Side-chain changes in a minibinder against a DUF1579 protein

A phenylalanine in a loop is the only aromatic residue of the site studied here, on a DUF1579 domain-containing protein from Actinomycetes. It shares that surface with a proline-bearing loop rich in threonines and acidic residues. All structures and effects on binding described here were predicted by computation, and none was measured.

Target sequence: MDLGDRGDMTTQTTNPPVDDGRHDFDFLAGTWRVHHRKLADMTDPTCEEWVEFEGVQWMRQTLGGLGNVDNLRVESMPNGRSFEGMSVRLFDVEAGLWRIWWASTAAPGHLDSPVSGRWNGKRGDFHGADVVNGTPVSVRFEWTVEDGDTARWEQFFSFDEGSTWVHNWRMSFTRLDGDTAPLA

Starting binder, 94 residues: GLTVEEAIEEFRESAQKLAEESPEYFPNHGEKIAEKLEKALEEGKSLEEVAELAERMIRRLAKVGKKYFAPLIELLEKLKGVIEENAAEEAAQQ

Here is the predicted structure of the unmutated complex.
């Protein structure tokens, strides 16, 4: 979206700024405390055990807002080890969709296949596929913006091609008052 | 009849064969189930408790994909039955 000089906007092409969804992740910029609630083993269809832990996430925009990158860090997982993740989000202008890739210290050197989707108001819905223990699964991410300082992300798997969905991870975001982003 | 340990091994082999014949079932599903039951035994859980664990896993598989997991559920039902029979024999001897 062009937010330049209002005079230039009116003299160049003064149509309202493009609102094709490219600004819908702008709220996520900055630093957040994140509460995690996650199935202990998301690859195990018999798993019923939930674990909870705390982390921090820092997101920054790039590519003039057509992309962003975050770093997610957990100092102490329930197993005592640290964990780091990274999301890369790119807006596909032609498709009008965001694509979101994930990498983490659990799988060094690997970048997951992306999920794709868009926002509708304060809700973002994204879908993709993964392979878990040789079984294809459908994947959904669901974002909810609650207000300027709180948001929520949830993940669901389907083992049966979308007939039944299993909630397996929730991240609850609270914006940190601060001037420092965690280093990656 | 089979011992519980022998039944778990038969379950492993059947689940692996299922995965080979139906690519949507990977050996790790059966292997992880077997490992959970074996861990319960190593931790000193009673055979009744191990059977209850099997039952919970059956219910979970049905909840997350009954049609998709039906063949694995059938195998695990058979294993649960052997565990229950052994639990009943053990209780009768004590």
């Amino acid at each position: 979206m062009d937010l330049g000089d209002r005079g230039d906007m009116t003299t160049q092409t003064t149509n309202p700024p493009v609102d094709d969804g490219r600004h819908d992740f702008d709220f996520l910029a900055g630093t957040w405390r994140v509460h995690h609630r996650k199935l202990a083993d998301m690859t195990d269809p018999t798993c019923e055990e939930w674990v909870e832990f705390e982390g921090v996430q820092w997101m920054r925009q790039t590519l003039g807002g057509l992309g962003n990158v975050d770093n997610l860090r957990v100092e102490s997982m329930p197993n005592g080890r640290s964990f780091e993740g990274m999301s890369v989000r790119l807006f596909d202008v032609e498709a009008g969709l965001w694509r979101i890739w994930w990498a983490s210290t659990a799988a060094p050197g690997h970048l997951d296949s992306p999920v794709s989707g868009r926002w509708n108001g304060k809700r973002g819905d994204f879908h993709g596929a993964d392979v878990v223990n040789g079984t294809p699964v459908s994947v959904r991410f669901e974002w909810t913006v609650e207000d300027g300082d709180t948001a929520r992300w949830e993940q669901f798997f389907s083992f049966d091609e979308g007939s039944t969905w299993v909630h397996n991870w929730r991240m609850s975001f609270t914006r940190l008052d601060g001037d420092t982003a965690p280093l990656a | 009849g089979l011992t519980v340990e022998e039944a778990i091994e038969e379950f492993r082999e059947s689940a692996q064969k299922l995965a080979e014949e139906s690519p949507e079932y990977f050996p790790n599903h059966g292997e992880k189930i077997a490992e959970k039951l074996e861990k319960a035994l190593e931790e000193g859980k009673s055979l009744e408790e191990v059977a209850e664990l099997a039952e919970r896993m059956i219910r979970r598989l049905a909840k997350v994909g009954k049609k998709y997991f039906a063949p694995l559920i059938e195998l695990l039902e058979k294993l649960k039955g052997v565990i229950e029979e052994n639990a009943a024999e053990e209780a009768a001897q004590q």

In the starting model, binder helix 2 supplied salt bridges from K32 and K36 to target D41 and D44, while its H29 lay against target P45. Binder I33, M57, R60 and L61 surrounded target T46, and binder V64, Y68 and F69 gathered at the target's phenylalanine, F159. Each variant was made from, and compared with, the best design so far, called the incumbent.

1. R56->N and V64->W, both in helix 3, were predicted to diminish binding greatly. Binder R56 had only grazed target E48, whereas V64 had rested against target F159 and V166. The variant could not be placed reliably on the target. Tryptophan may have been too bulky for the valine's space, although the two changes were not separated.

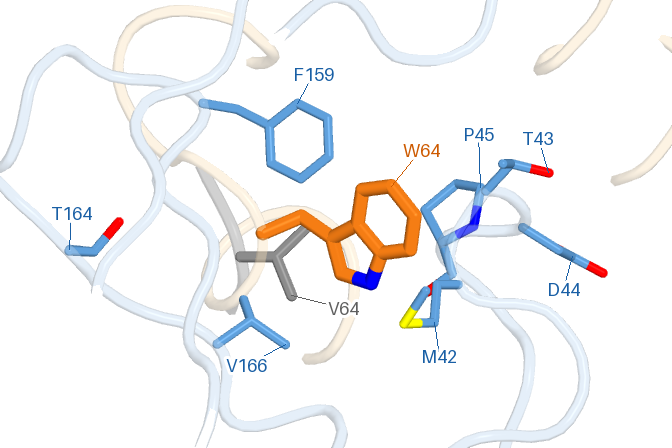
V64->W near target P45, F159 and V166, with the old side chain in gray, the new one in orange and target residues in blue. Dashes in these pictures mark polar contacts in a single prediction; some don't hold up in repeat predictions, and the text doesn't count them.

2. With F69->L alone, the design was predicted to bind far more weakly. This helix 4 phenylalanine had touched both target P45 and F159, and no dependable complex emerged without it. Leucine is also hydrophobic, so the ring's reach and flat face probably mattered.

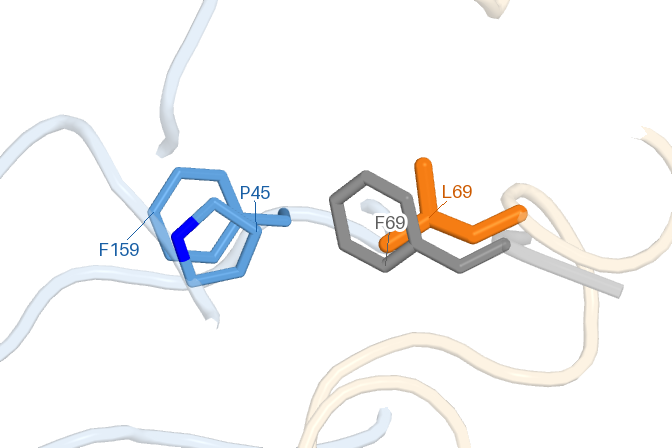
F69->L beside target P45 and F159.

3. F26->A and H29->W were expected to enhance affinity, and this variant became the incumbent. In helix 2, histidine had touched target P45 and hydrogen-bonded to target T135; tryptophan lay against both and also reached target F159. Binder loop residue 26, previously in marginal contact, made a backbone hydrogen bond to target T135. A larger ring spanning several target loops plausibly helped, but the credit belongs to the pair.

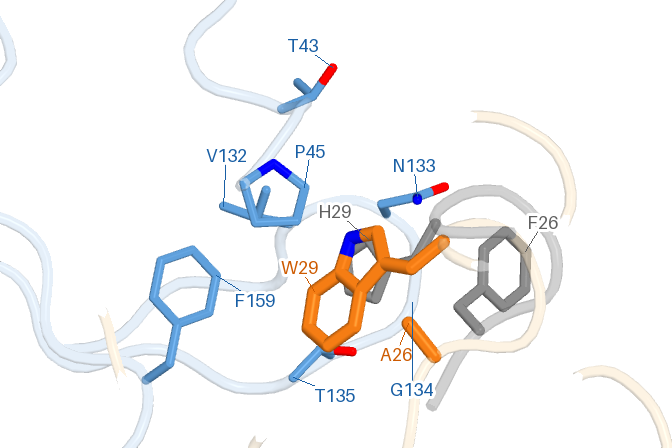
H29->W and F26->A with target P45, T135 and F159.

4. A large reduction in affinity was predicted for K32->R with K36->Y. The helix 2 lysines had paired with target D41 and D44, and K36 had also hydrogen-bonded to target T46. The variant found no convincing position on the target. Tyrosine cannot form a salt bridge, which offers one explanation, though arginine's different shape may also have contributed.

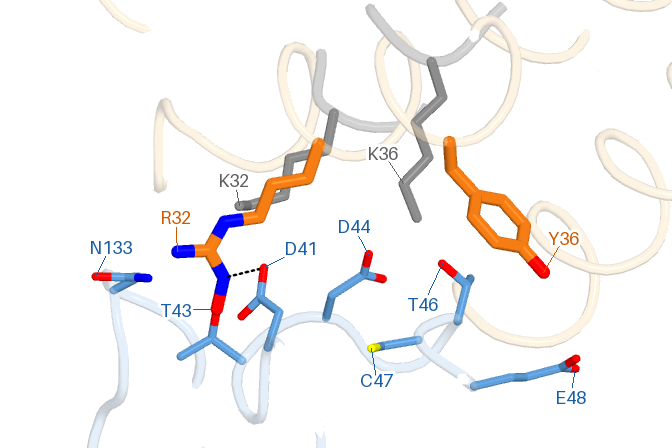
K32->R and K36->Y near target D41, D44 and T46.

5. The helix 3 changes M57->F and L61->I were predicted to diminish binding sharply. Both positions still touched target T46, but residue 61 lost target P45, as did binder F69, and binder W29 lost target T135. New contacts from binder V64 and Y68 did not compensate. The altered side-chain shapes may have shifted the binder's seat on the proline loop.

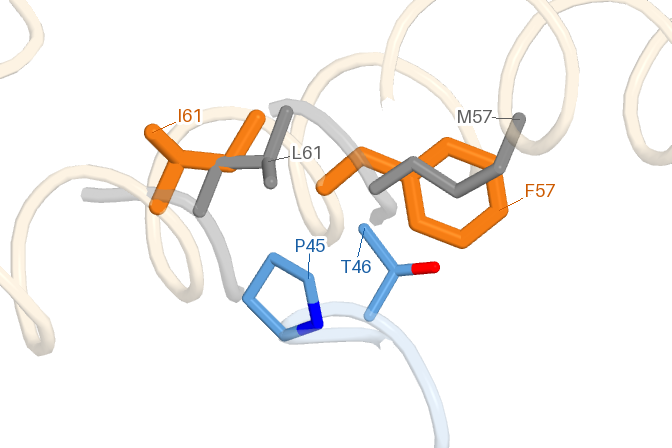
L61->I and M57->F beside target P45 and T46.

6. E21->R left predicted affinity essentially unchanged and was not kept. Neither side chain at this helix 1 position made a lasting contact with the target, which probably explains why reversing the charge mattered so little.

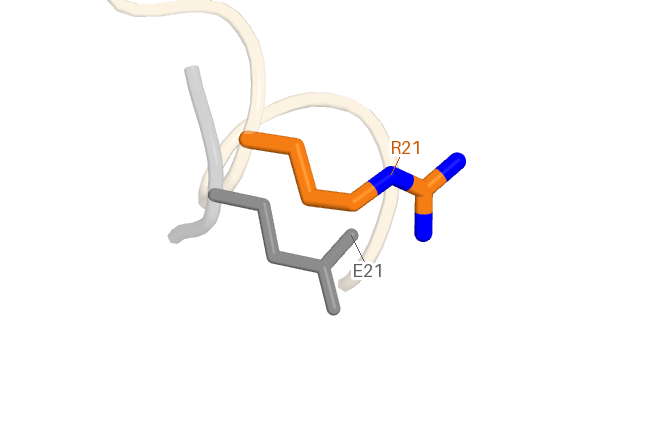
E21->R, with no target residue near enough to be drawn.

7. Y68->H together with F69->V was expected to reduce affinity. Binder residue 68 kept target D160 but lost F159, and valine held neither of the phenylalanine's partners, target P45 and F159. Helix 4 thus gave up its hold on the target's aromatic ring, a loss that a new salt bridge from binder R56 to target E48 apparently could not offset.

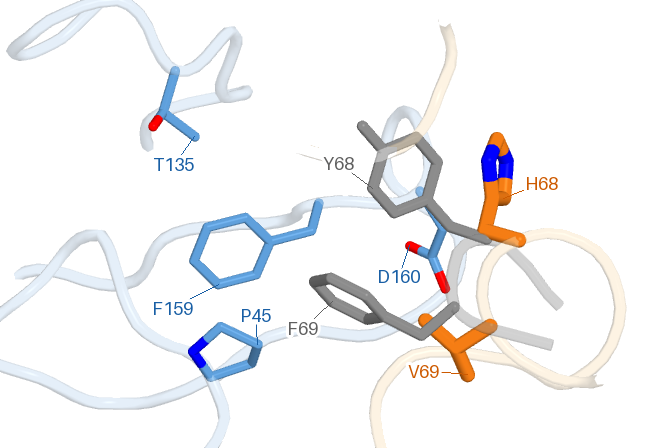
Y68->H and F69->V with target P45, F159 and D160.

8. The variant carrying L61->R and F69->L was predicted to bind far more weakly. Both original residues had touched target P45, and no reliable binding arrangement remained. F69->L had done similar damage alone in variant 2, so any additional cost of placing a charge at residue 61 could not be judged.

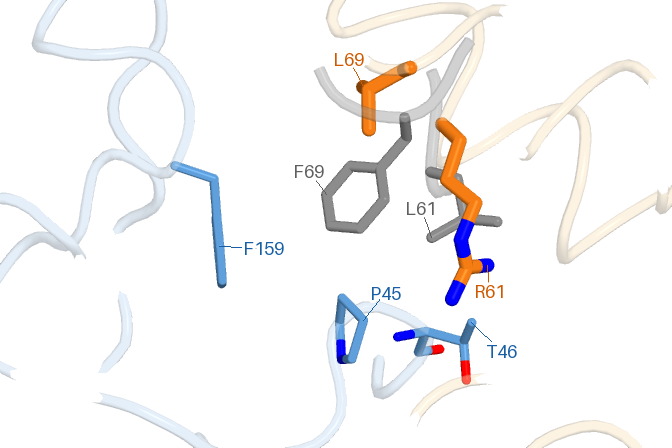
L61->R and F69->L, laid onto the earlier design's pose, near target P45, T46 and F159.

9. E24->K and N28->H were predicted to boost binding, and both were carried forward. Binder residue 28, in helix 2, exchanged its hydrogen bond to target N133 for one to target T135. Binder loop residue 24 stayed peripheral, now brushing target P136 and E161 instead of T135 and P136. A positive charge may suit this acidic surface better, but neither change was tested alone.

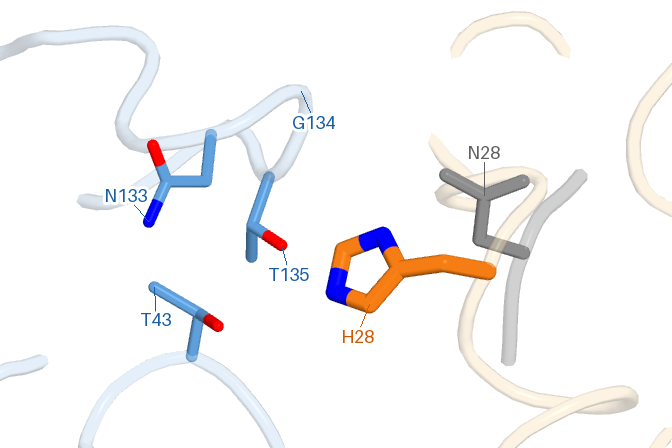
N28->H near target N133 and T135.

10. The single change F69->Y was expected to reduce affinity severely. Tyrosine kept the contact with target P45 but lost target F159, while binder H28 gained a hydrogen bond to the backbone of target T43. The added hydroxyl was probably hard to accommodate among these nonpolar rings.

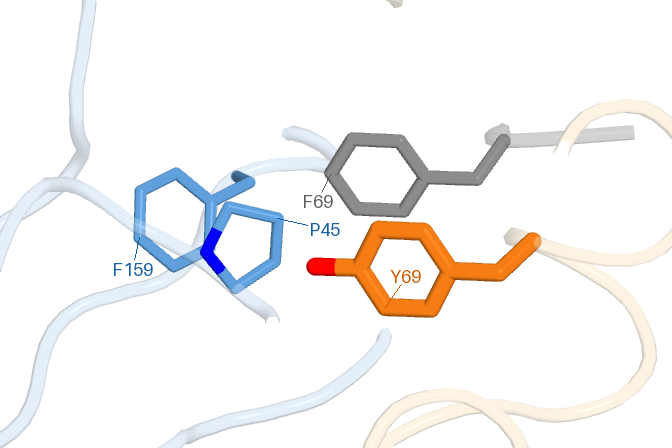
F69->Y beside target P45 and F159.

11. Weaker binding was predicted for I33->M with K36->G in helix 2. Methionine preserved the contact with target T46, but glycine gave up the lysine's salt bridge to target D44 and hydrogen bond to T46. Binder H28 and K32 also lost contacts. The missing lysine, together with glycine's tendency to loosen helices, seemed the likelier cause, though it was not isolated.

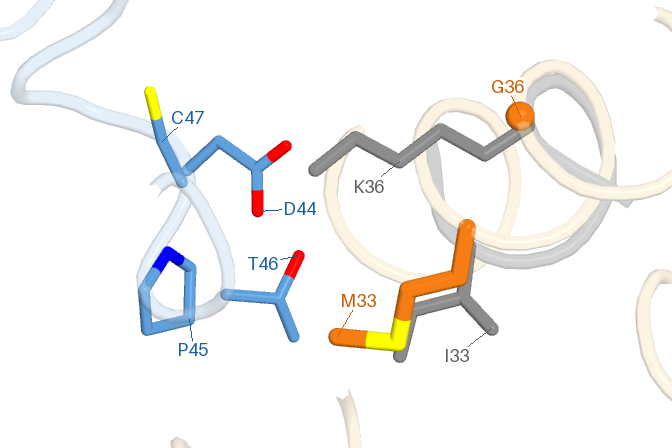
I33->M and K36->G with target D44 and T46.

12. Y68->W was predicted to bind about as tightly as the incumbent, which was retained. Like tyrosine, tryptophan lay against target F159 and D160 and hydrogen-bonded to the F159 backbone. It also reached target E161, a gain perhaps cancelled by lost contacts from binder H28 to target T135 and from binder K32 to target D44.

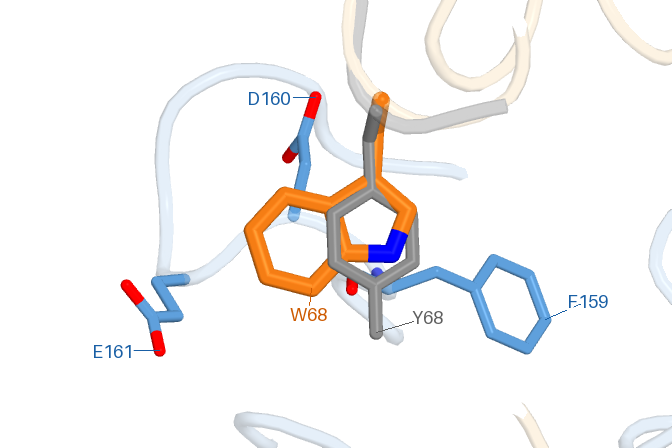
Y68->W near target F159, D160 and E161.

13. Y68->F was expected to enhance affinity and gave the new incumbent. The ring stayed against target F159 and D160, although the hydrogen bond to the F159 backbone disappeared, as did that from binder H28 to target T135. The contacts alone did not explain the gain. Possibly the hydroxyl's bond had not repaid the cost of removing it from water.

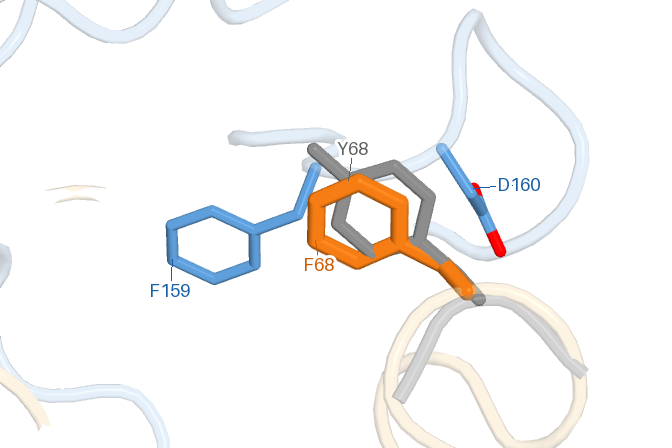
Y68->F beside target F159 and D160.

14. H28->N combined with W29->Q was predicted to diminish binding greatly. Binder residue 28 made only glancing contacts in either form. Tryptophan, however, had spanned target P45, T135 and F159 and hydrogen-bonded to the backbone of target T43, whereas glutamine kept only P45. This pointed to the lost ring as the probable cause, without proving it.

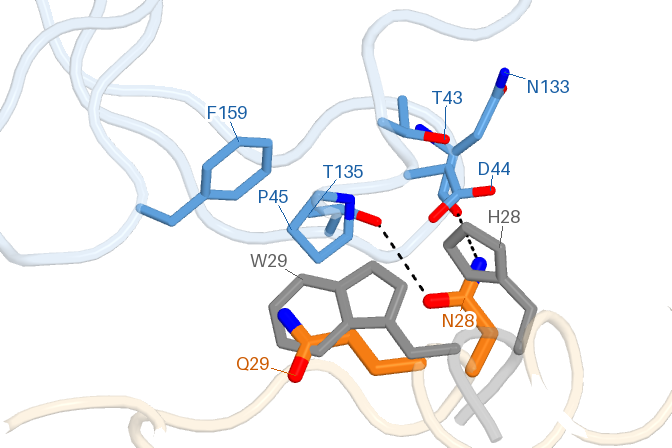
W29->Q and H28->N with target T43, P45, T135 and F159.

15. With M57->L and F68->Y, the design was predicted to bind more weakly. Binder residue 57 still met target T46, and residue 68 still met target F159 and D160, so the contacts offered no clear reason. Restoring tyrosine undid the favorable change of variant 13 and may have been enough, leaving the effect of leucine uncertain.

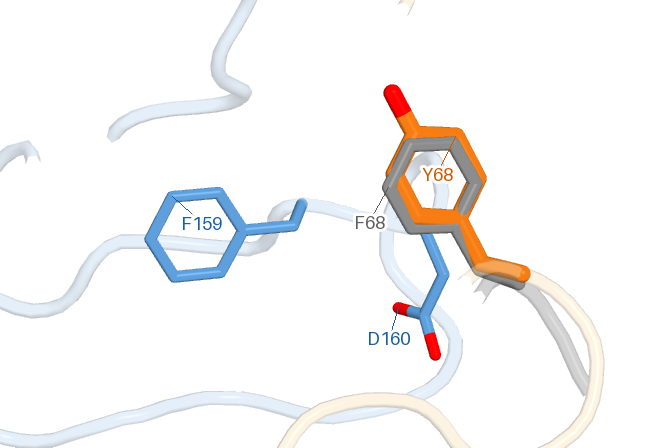
F68->Y beside target F159 and D160.

16. G65->W and F69->M were expected to reduce affinity by a wide margin. The binder's loop glycine had skirted target D160 and T164, and its F69 had bridged target P45 and F159. No trustworthy complex was obtained for the variant. Added bulk in the loop, loss of the ring at 69, or both could have been responsible.

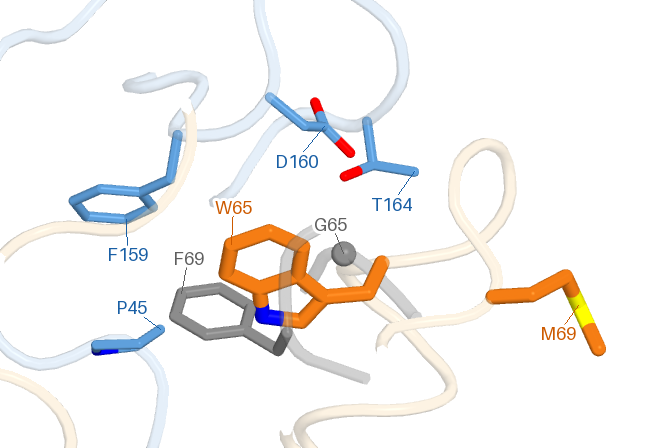
G65->W and F69->M near target P45, F159, D160 and T164.

The best design overall was variant 13, which carried E24->K, F26->A, N28->H, H29->W and Y68->F. It was predicted to bind far more tightly than the starting design, and its interface was modelled with confidence.

Final sequence: GLTVEEAIEEFRESAQKLAEESPKYAPHWGEKIAEKLEKALEEGKSLEEVAELAERMIRRLAKVGKKFFAPLIELLEKLKGVIEENAAEEAAQQ

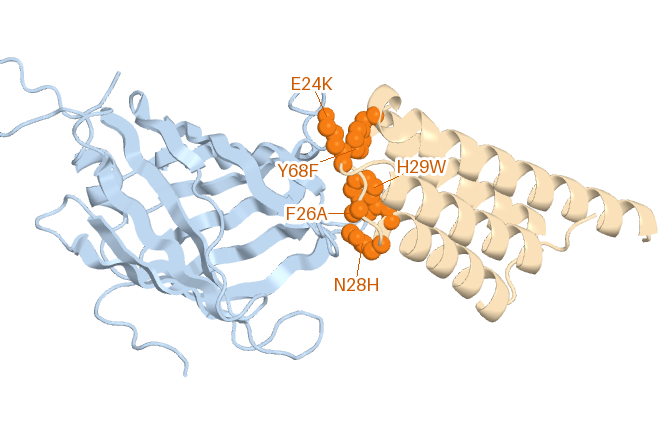
The whole final complex, with the target in pale blue, the binder in pale orange and side chains that differ from the start as orange spheres.

The predictions favored a binder that surrounds target P45 and F159 with aromatic rings: tryptophan at 29 and phenylalanine at 68 and 69. Position 69 appeared especially strict, since every variant that altered it fared worse, including those with only leucine or tyrosine substituted. Position 68 accepted tyrosine and tryptophan about equally but did best with phenylalanine, so an extra hydrogen bond was no guarantee of tighter predicted binding.

Around these rings, the favored design kept lysines at binder 32 and 36 opposite target D41 and D44, and added one at 24 that formed a salt bridge with target E161 in the final model. Binder I33, M57, R60 and L61 enclosed target T46, and binder V64 met target V166. Support for these residues, as for binder A26, H28 and W29, came from contacts or paired changes only. The predictions argued against shrinking the rings or adding hydroxyls to them and, less certainly, against replacing the helix 2 lysines, reshaping positions 57 and 61 together, or placing bulky side chains at 64 and 65.